# Redesigning a minibinder against 4-hydroxybenzoyl-CoA thioesterase

The target is 4-hydroxybenzoyl-CoA thioesterase from Pseudomonadota: MTGTSPAGWHQFPVRVYFEDTDAQGVVYYANYLRFMERGRTEWLRSHGVEQDQLLAAHGLCFSVTAADLRFHQPARFNDELLVRTRLVGRERVRFSLDQQVCRAGDGVLLASARCEAACLEAANFRPRRIPPGILPDILTGTDRHG

The starting design is an 80-residue minibinder: DLKNMLRFIIKAQIKLGNKLLLRITMPRTDKKEEIKKEFADFIEKNPSVFIGMKGDDEDLKFKIKKIKIINADEPEDDDQ

The two are predicted to dock like this:
């Protein structure tokens, strides 16, 4: 309840289970994509965007079209992770996110990503404007919590 | 120019299926091809990690345009 995130970062906790790991108890690199997707989903939810409602009410979806991933250290079975997400750029059709996966116990950065996403009409994947008011302003170190 | 690149990427994703550009920087490894295959296989089986909707696998045709694996201890030439 009283979790404190770095300025402007959303945090989502993930526990590593055996199903996430290889025979040596190390998380498969590609499974970080699942953790990061959950982080993006919960980040959207924290801004009032339910993706099933975005689809049902507006016929829209957000899809990642480019990602730059960096891996530093492996996660292992039973690690408690924090998936961090923040908006770093916003245009008419596209937006960019930074994501981090950190180990909660010692704060070590395990992986990071820069993702670029597009707002698409779900029926035909045509680009569409991001609906106004559904994503936060780009933060400059000042919170707009007024 | 940038506007044309954006339109091209989105159109190609829609017309040729969803396409992904993926750059991956790793700690030093001599298993780059094994890791590349792991990501390719995983994303083909789990397109929802990038596409923000659910559907049959055939409806969500997904083409990985490029995966580039970079060792973190290599000289940086243009990571920007």
């Amino acid at each position: 309840m009283t979790g404190t995130s770095p300025a402007g970062w959303h945090q989502f906790p993930v526990r590593v289970y055996f199903e996430d790991t290889d025979a040596q108890g190390v998380v498969y690199y590609a499974n970080y994509l699942r953790f990061m997707e959950r982080g993006r989903t919960e980040w959207l939810r924290s801004h009032g965007v339910e993706q099933d409602q975005l689809l049902a009410a507006h016929g829209l979806c957000f899809s990642v079209t480019a990602a730059d991933l960096r891996f530093h250290q492996p996660a292992r079975f039973n690690d408690e992770l924090l998936v961090r997400t923040r908006l770093v750029g916003r245009e008419r059709v596209r937006f960019s996110l930074d994501q981090q996966v950190c180990r909660a116990g010692d704060g070590v950065l395990l992986a990071s990503a820069r993702c670029e996403a597009a707002c698409l009409e779900a029926a035909n994947f045509r680009p569409r404007r991001i609906p106004p008011g559904i994503l936060p302003d780009i933060l400059t170190g000042t919170d707009r919590h007024g | 120019d940038l506007k044309n690149m954006l339109r091209f990427i989105i159109k190609a994703q829609i017309k040729l299926g969803n396409k992904l550009l993926l750059r991956i920087t790793m700690p030093r490894t001599d298993k780059k091809e094994e890791i590349k295959k792991e990501f390719a296989d995983f994303i083909e089986k789990n397109p929802s990690v990038f596409i923000g909707m659910k559907g049959d696998d055939e409806d969500l045709k997904f083409k990985i345009k490029k995966i580039k694996i970079i060792n973190a201890d290599e000289p940086e030439d243009d990571d920007q």

The site combines a strand edge with a neighbouring helix. The binder's second strand pairs with the target backbone from Thr65 to Phe71, while its helix lies against target Tyr29, Ala30 and Leu33. The following binder loop extends the pairing to target Phe62 and Val64. Below, residues belong to the binder unless marked as the target's.

All structures and binding outcomes are computed rather than measured.

## Round 1: Leu22Arg/Glu38Gln

Leu22, on the pairing strand, touches target Ala67 and Leu69; helical Glu38 rests against target Tyr28 and hydrogen-bonds to the backbone of target Tyr29 and Ala30. Changing both tends to leave predicted binding alone, so the starting design stays. Gln38 keeps those bonds and Arg22 forms a salt bridge with target Glu116, perhaps offset by lost backbone pairing at positions 21 and 23.

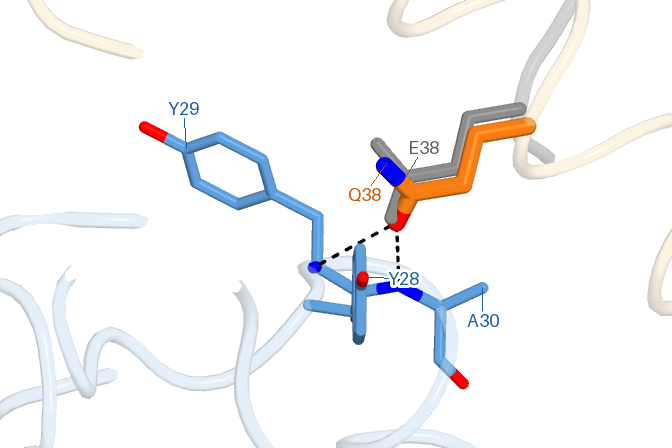
Glu38Gln beside target Tyr28, Tyr29 and Ala30, with the old side chain gray, the new orange and target residues blue. Here and below, any dashes link polar atoms that lie close in one sampled model; the text follows the consensus of the predictions, so the two can differ.

## Round 2: Ile9Met/Ser48His

Ile9, on the first strand, has no steady target contact, and loop residue Ser48 grazes target Glu37. Our model estimates that the pair does not change binding, and it is dropped. Both replacements remain peripheral, which probably explains this.

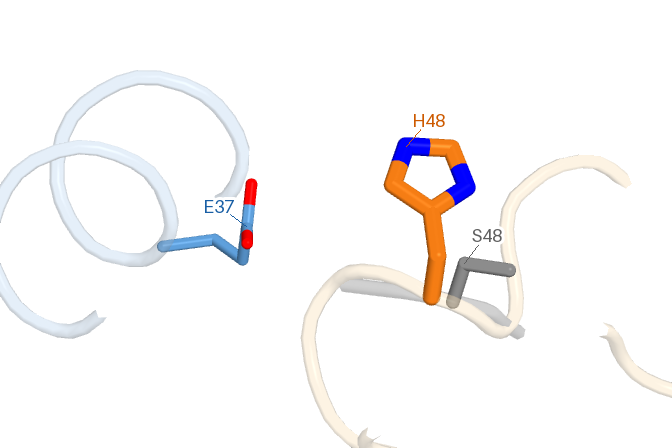
Ser48His beside target Glu37.

## Round 3: Leu20Glu/Asp79Glu

Strand residue Leu20 lies against target Val64 and Thr65; Asp79, in the tail, makes no lasting contact. Applied to this binder, the changes are predicted to be detrimental. The binder shifts, Glu20 only brushes target Ala66, and Leu21 loses its backbone bond to target Thr65. A carboxylate probably cannot replace leucine's nonpolar packing.

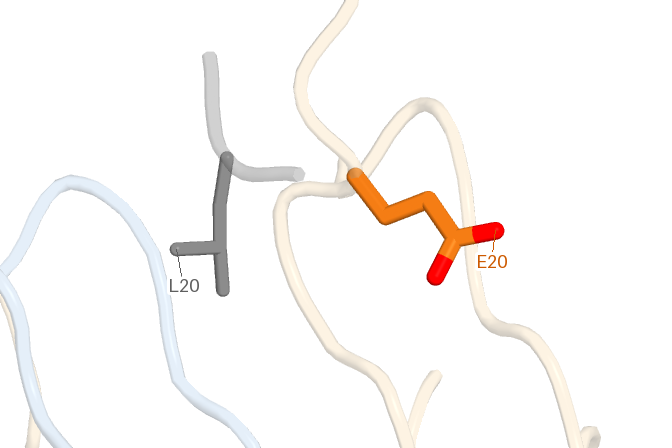
Leu20Glu, with the old binder laid onto the new pose.

## Round 4: Phe39His/Phe50Tyr

Helical Phe39 nestles among target Tyr29, Ala30, Leu33 and Phe71, while loop residue Phe50 meets target Leu33 and Val64. The predicted call is far worse. The binder can no longer be placed reliably. Both changes add polarity against a hydrophobic surface, but their effects cannot be separated.

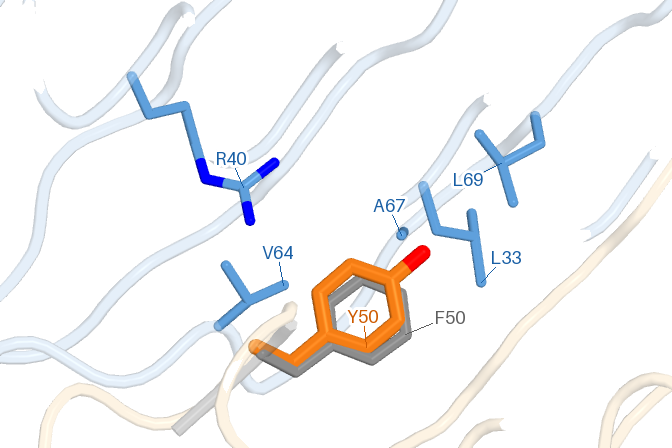
Phe50Tyr among target Leu33, Arg40, Val64, Ala67 and Leu69.

## Round 5: Phe39Asp/Phe42Ile

Here Phe39 is changed along with its helical neighbour Phe42, which covers target Ala30, Leu33 and Arg34. Predicted binding is greatly diminished. No dependable arrangement emerges, plausibly because two rings leave the hydrophobic patch and a charge enters.

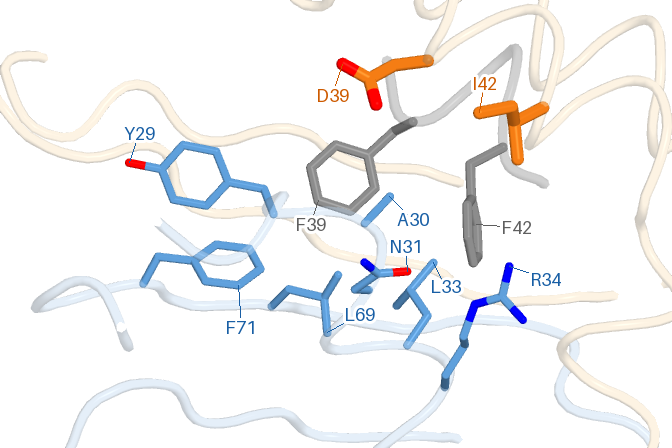
Phe39Asp/Phe42Ile laid onto the earlier pose, near target Tyr29, Ala30, Leu33, Arg34 and Phe71.

## Round 6: Leu21Val/Phe39Arg

Leu21 pairs through its backbone with target Thr65 and Ala67, and Phe39 fills the hydrophobic patch. The variant is predicted to fall far behind the best design so far. Val21 preserves the pairing, whereas Arg39 loses packing against target Ala30 and Leu33, making it the likelier cause.

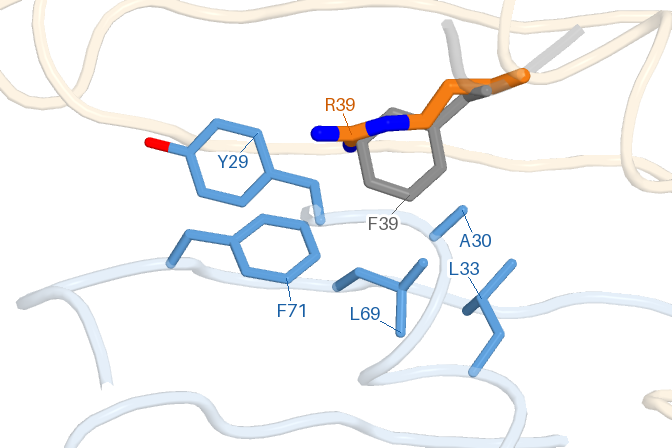
Phe39Arg among target Tyr29, Ala30, Leu33 and Phe71.

## Round 7: Leu20Arg/Phe39Tyr

Consider charging position 20, beside target Val64 and Thr65, while adding a hydroxyl to Phe39 in the patch. This tends to worsen predicted binding. Tyr39 hydrogen-bonds to the backbone of target Tyr29 but loses target Phe71. Arg20 scarcely reaches target Thr65, whose bond to Leu21 disappears again. Either change could be responsible.

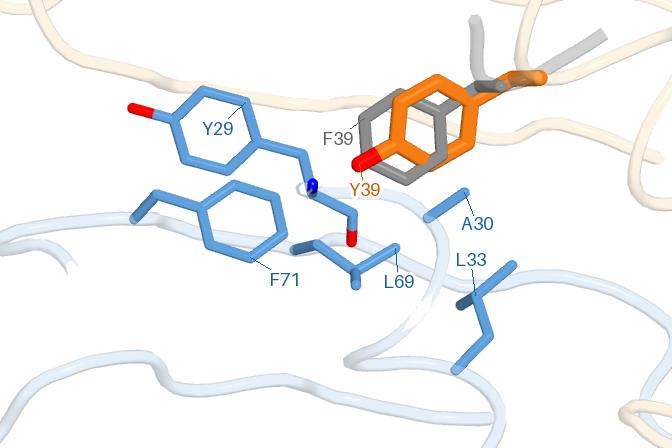
Phe39Tyr among target Tyr29, Ala30, Leu33 and Phe71.

## Round 8: Leu21Val/Phe39Asn

The backbone-paired Leu21 and the patch-filling Phe39 change together again. Our model estimates sharply diminished binding. Val21 keeps its bonds, but Asn39 only skims target Tyr29, Ala30 and Leu33; it appears too small and polar for this surface.

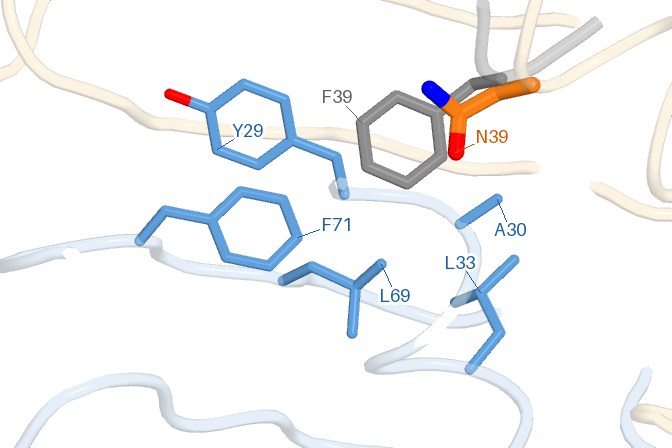
Phe39Asn among target Tyr29, Ala30, Leu33 and Phe71.

## Round 9: Lys19Arg/Asn46Tyr

Strand residue Lys19 lightly touches target Thr65, as loop residue Asn46 does target Arg34. These changes are predicted to be neutral and are not kept. Arg19 stays marginal, Tyr46 rests against target Arg34, and Leu21 meets target Ala66. Extra contact evidently need not help.

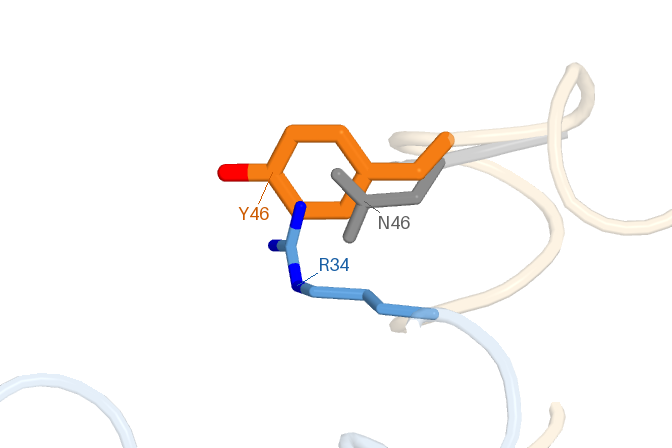
Asn46Tyr beside target Arg34.

## Round 10: Pro27Gly/Phe39Asp

Pro27, at the far end of the pairing strand, touches target Phe71 and His72; Phe39 also meets target Phe71. The computed verdict is far worse. The complex is too uncertain to interpret, though burying a charge and loosening the strand could both be costly.

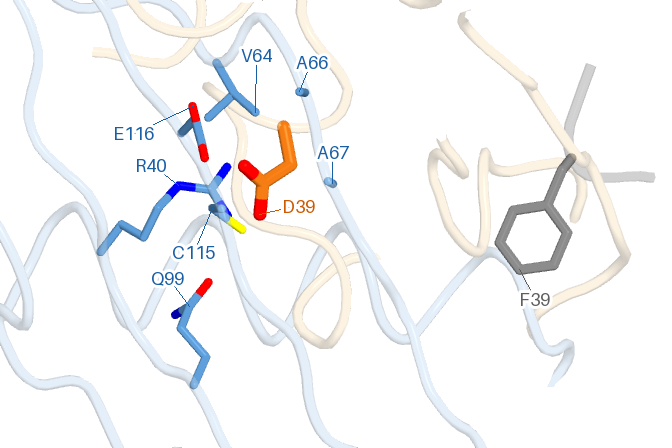
Phe39Asp laid onto the earlier pose, with target Arg40, Val64, Ala66, Ala67 and Glu116.

## Round 11: Arg23Asn/Phe39Gln

Here Phe39, in the patch, is changed with Arg23, which pairs with target Ala67 and Leu69 and lies near target Arg70. Predicted binding drops steeply, and no trustworthy placement remains. Any relief of charge repulsion seems outweighed by losing the aromatic ring.

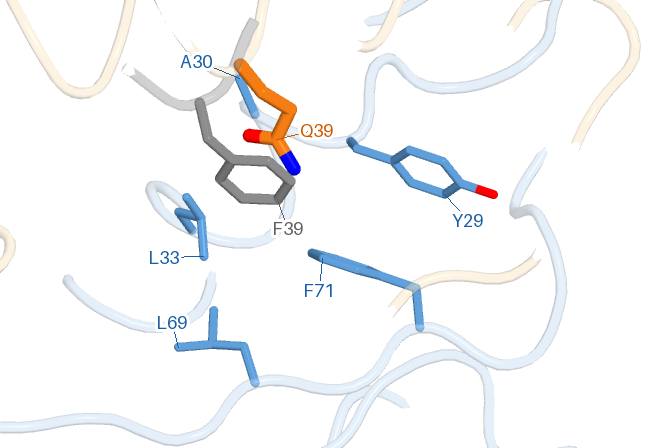
Phe39Gln with target Tyr29, Ala30, Leu33 and Phe71.

## Round 12: Glu38Gln/Phe39Tyr

Glu38 and Phe39 both engage target Tyr29 and Ala30. The variant is predicted to underperform the best design so far. Gln38 trades its bonds to the target backbone for a hydrogen bond with target Tyr28. Tyr39 retains the ring's packing and bonds to target Tyr29, which may not repay the cost of removing its hydroxyl from water.

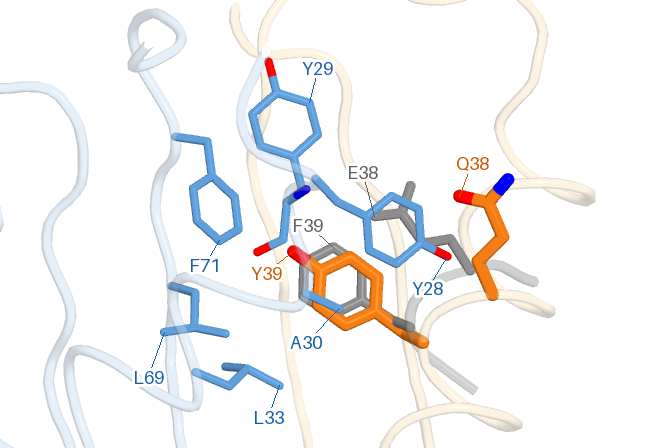
Glu38Gln/Phe39Tyr near target Tyr28, Tyr29, Ala30, Leu33 and Phe71.

## Round 13: Leu22Met/Pro27Ala

Consider replacing Leu22, against target Ala67 and Leu69, and Pro27, against target Phe71 and His72. Modelled binding tends to worsen. The binder moves and neither new residue holds a steady contact, suggesting that side-chain shape helps seat the strand.

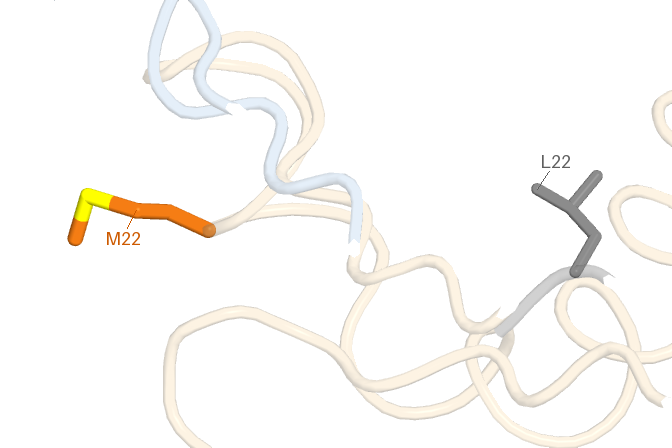
Leu22Met, with the old binder laid onto the new pose.

## Round 14: Pro27Gly/Phe39Tyr

Both original residues touch target Phe71. Our model estimates that replacing them diminishes binding. Gly27 hardly reaches that ring, Tyr39 loses it, and Ile24 parts from target Leu69. Looser hydrophobic packing is the likely reason.

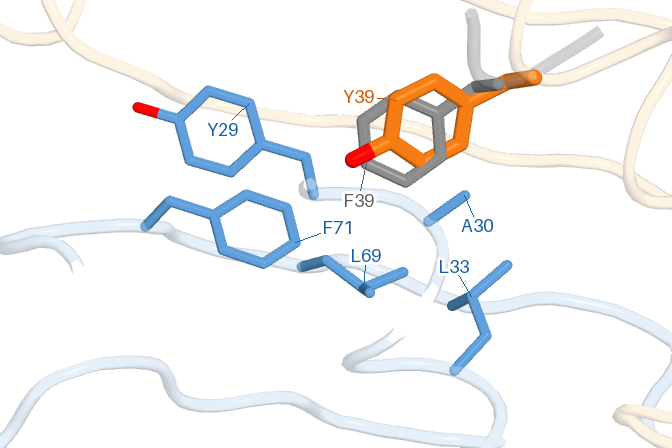
Phe39Tyr among target Tyr29, Leu33, Leu69 and Phe71.

## Round 15: Arg23Leu/Met53Lys

Arg23 lies against target Asp68 and near the similarly charged target Arg70; loop residue Met53 touches target Cys61 and Ala122. Applied to the starting design, the pair is predicted to be beneficial and is carried forward. Leu23 preserves the strand pairing without the charge conflict, Lys53 additionally reaches target Phe125, and Gly52 gains a hydrogen bond to target Ser63. Reduced repulsion, a better-seated loop or both may account for the gain.

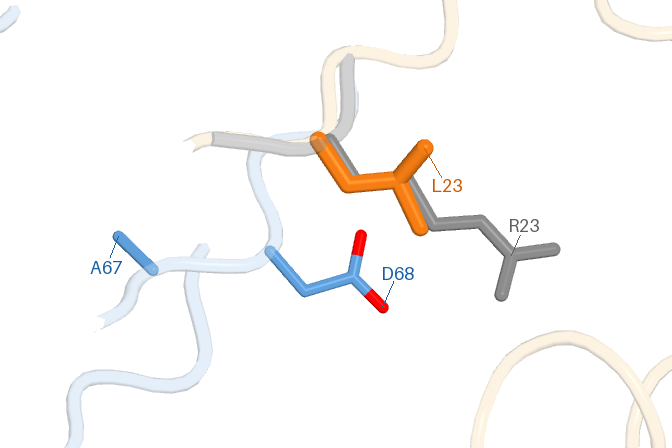
Arg23Leu beside target Ala67 and Asp68.

## Round 16: Leu2Glu/Gln13Glu

Leu2, near the amino terminus, has no stable contact, and first-strand Gln13 grazes target Arg94. The predicted call is far better, making this the best design so far. Neither glutamate steadily touches the target. Elsewhere, Ile14 and Leu16 meet target Phe125, Arg7 approaches target Arg70, and Leu20, Ile43 and Val49 lose some packing. These contacts do not readily explain so large a gain.

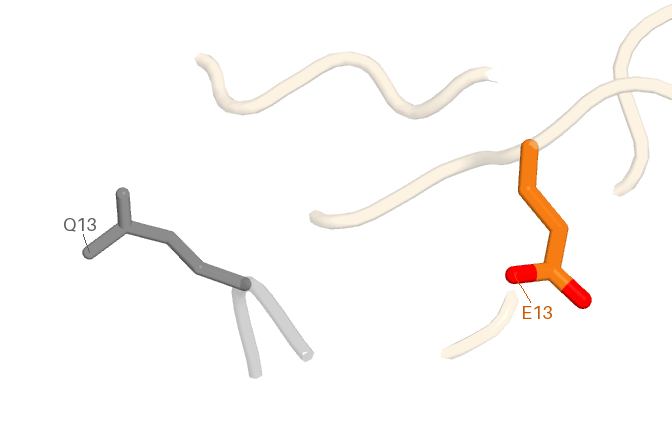
Gln13Glu, with the old binder laid onto the new pose.

## Round 17: Leu16Lys/Ile24Leu

Here the changes fall on loop residue Leu16, against target Asn124 and Phe125, and strand residue Ile24, against target Leu69 and Phe71. Predicted binding is essentially unaffected, and neither is kept. Both replacements retain their packing partners, which probably explains the tie, although Lys16 adds a bond to the backbone of target Ala123.

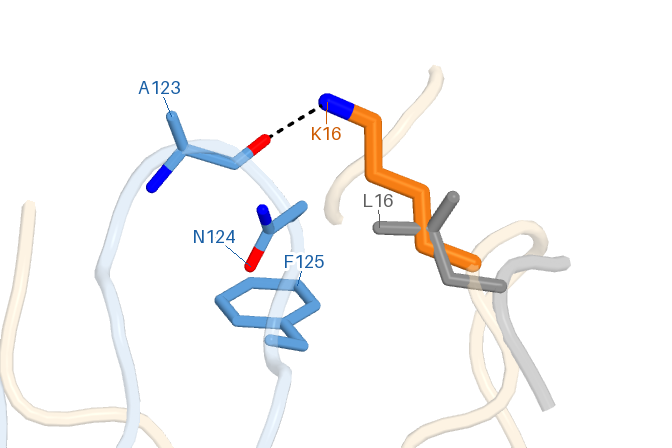
Leu16Lys beside target Ala123, Asn124 and Phe125.

## Round 18: Leu20Glu/Glu38Gln

Leu20 now rests on target Val64, and Glu38 still bonds to target Tyr29 and Ala30. The variant is predicted to trail the best design so far. Gln38 preserves its contacts, but Glu20 leaves target Val64 for Thr65, again suggesting that position 20 suits a nonpolar side chain.

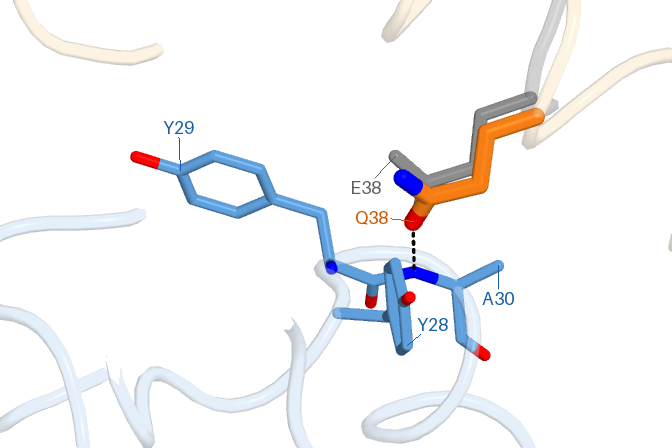
Glu38Gln beside target Tyr28, Tyr29 and Ala30.

## The resulting design

The best design overall carries Leu2Glu/Gln13Glu/Arg23Leu/Met53Lys and is predicted to bind far better than the start: DEKNMLRFIIKAEIKLGNKLLLLITMPRTDKKEEIKKEFADFIEKNPSVFIGKKGDDEDLKFKIKKIKIINADEPEDDDQ

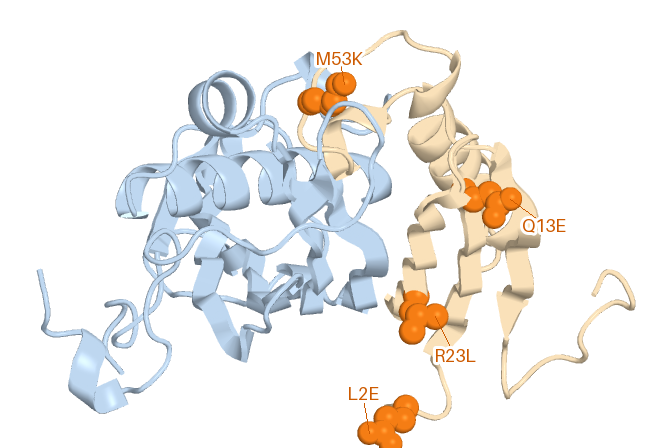
The final complex, with the target pale blue, the binder pale orange and changed side chains as orange spheres.

## What this target wants

The predictions favor a strand whose backbone, at positions 21, 23 and 25, pairs with target Thr65 through Phe71. Nonpolar Leu20, Leu22, Ile24 and Met26 support it. In the helix, Phe39 and Phe42 cover the patch around target Leu33, joined by Phe50 from the loop, while Glu38 hydrogen-bonds to the target backbone.

Phenylalanine at 39 is the clearest preference, although it is never changed alone: variants with tyrosine are predicted to be worse, and those with charged or smaller polar residues far worse. The predictions also discourage charge at 20, and every variant lacking Pro27 fares worse, always alongside another change.

Finally, the predictions favor uncharged leucine at 23, near target Arg70, together with lysine at 53, and glutamates together at 2 and 13. Both pairs bring new packing around target Phe125, a plausible but unproven contributor to their predicted gains.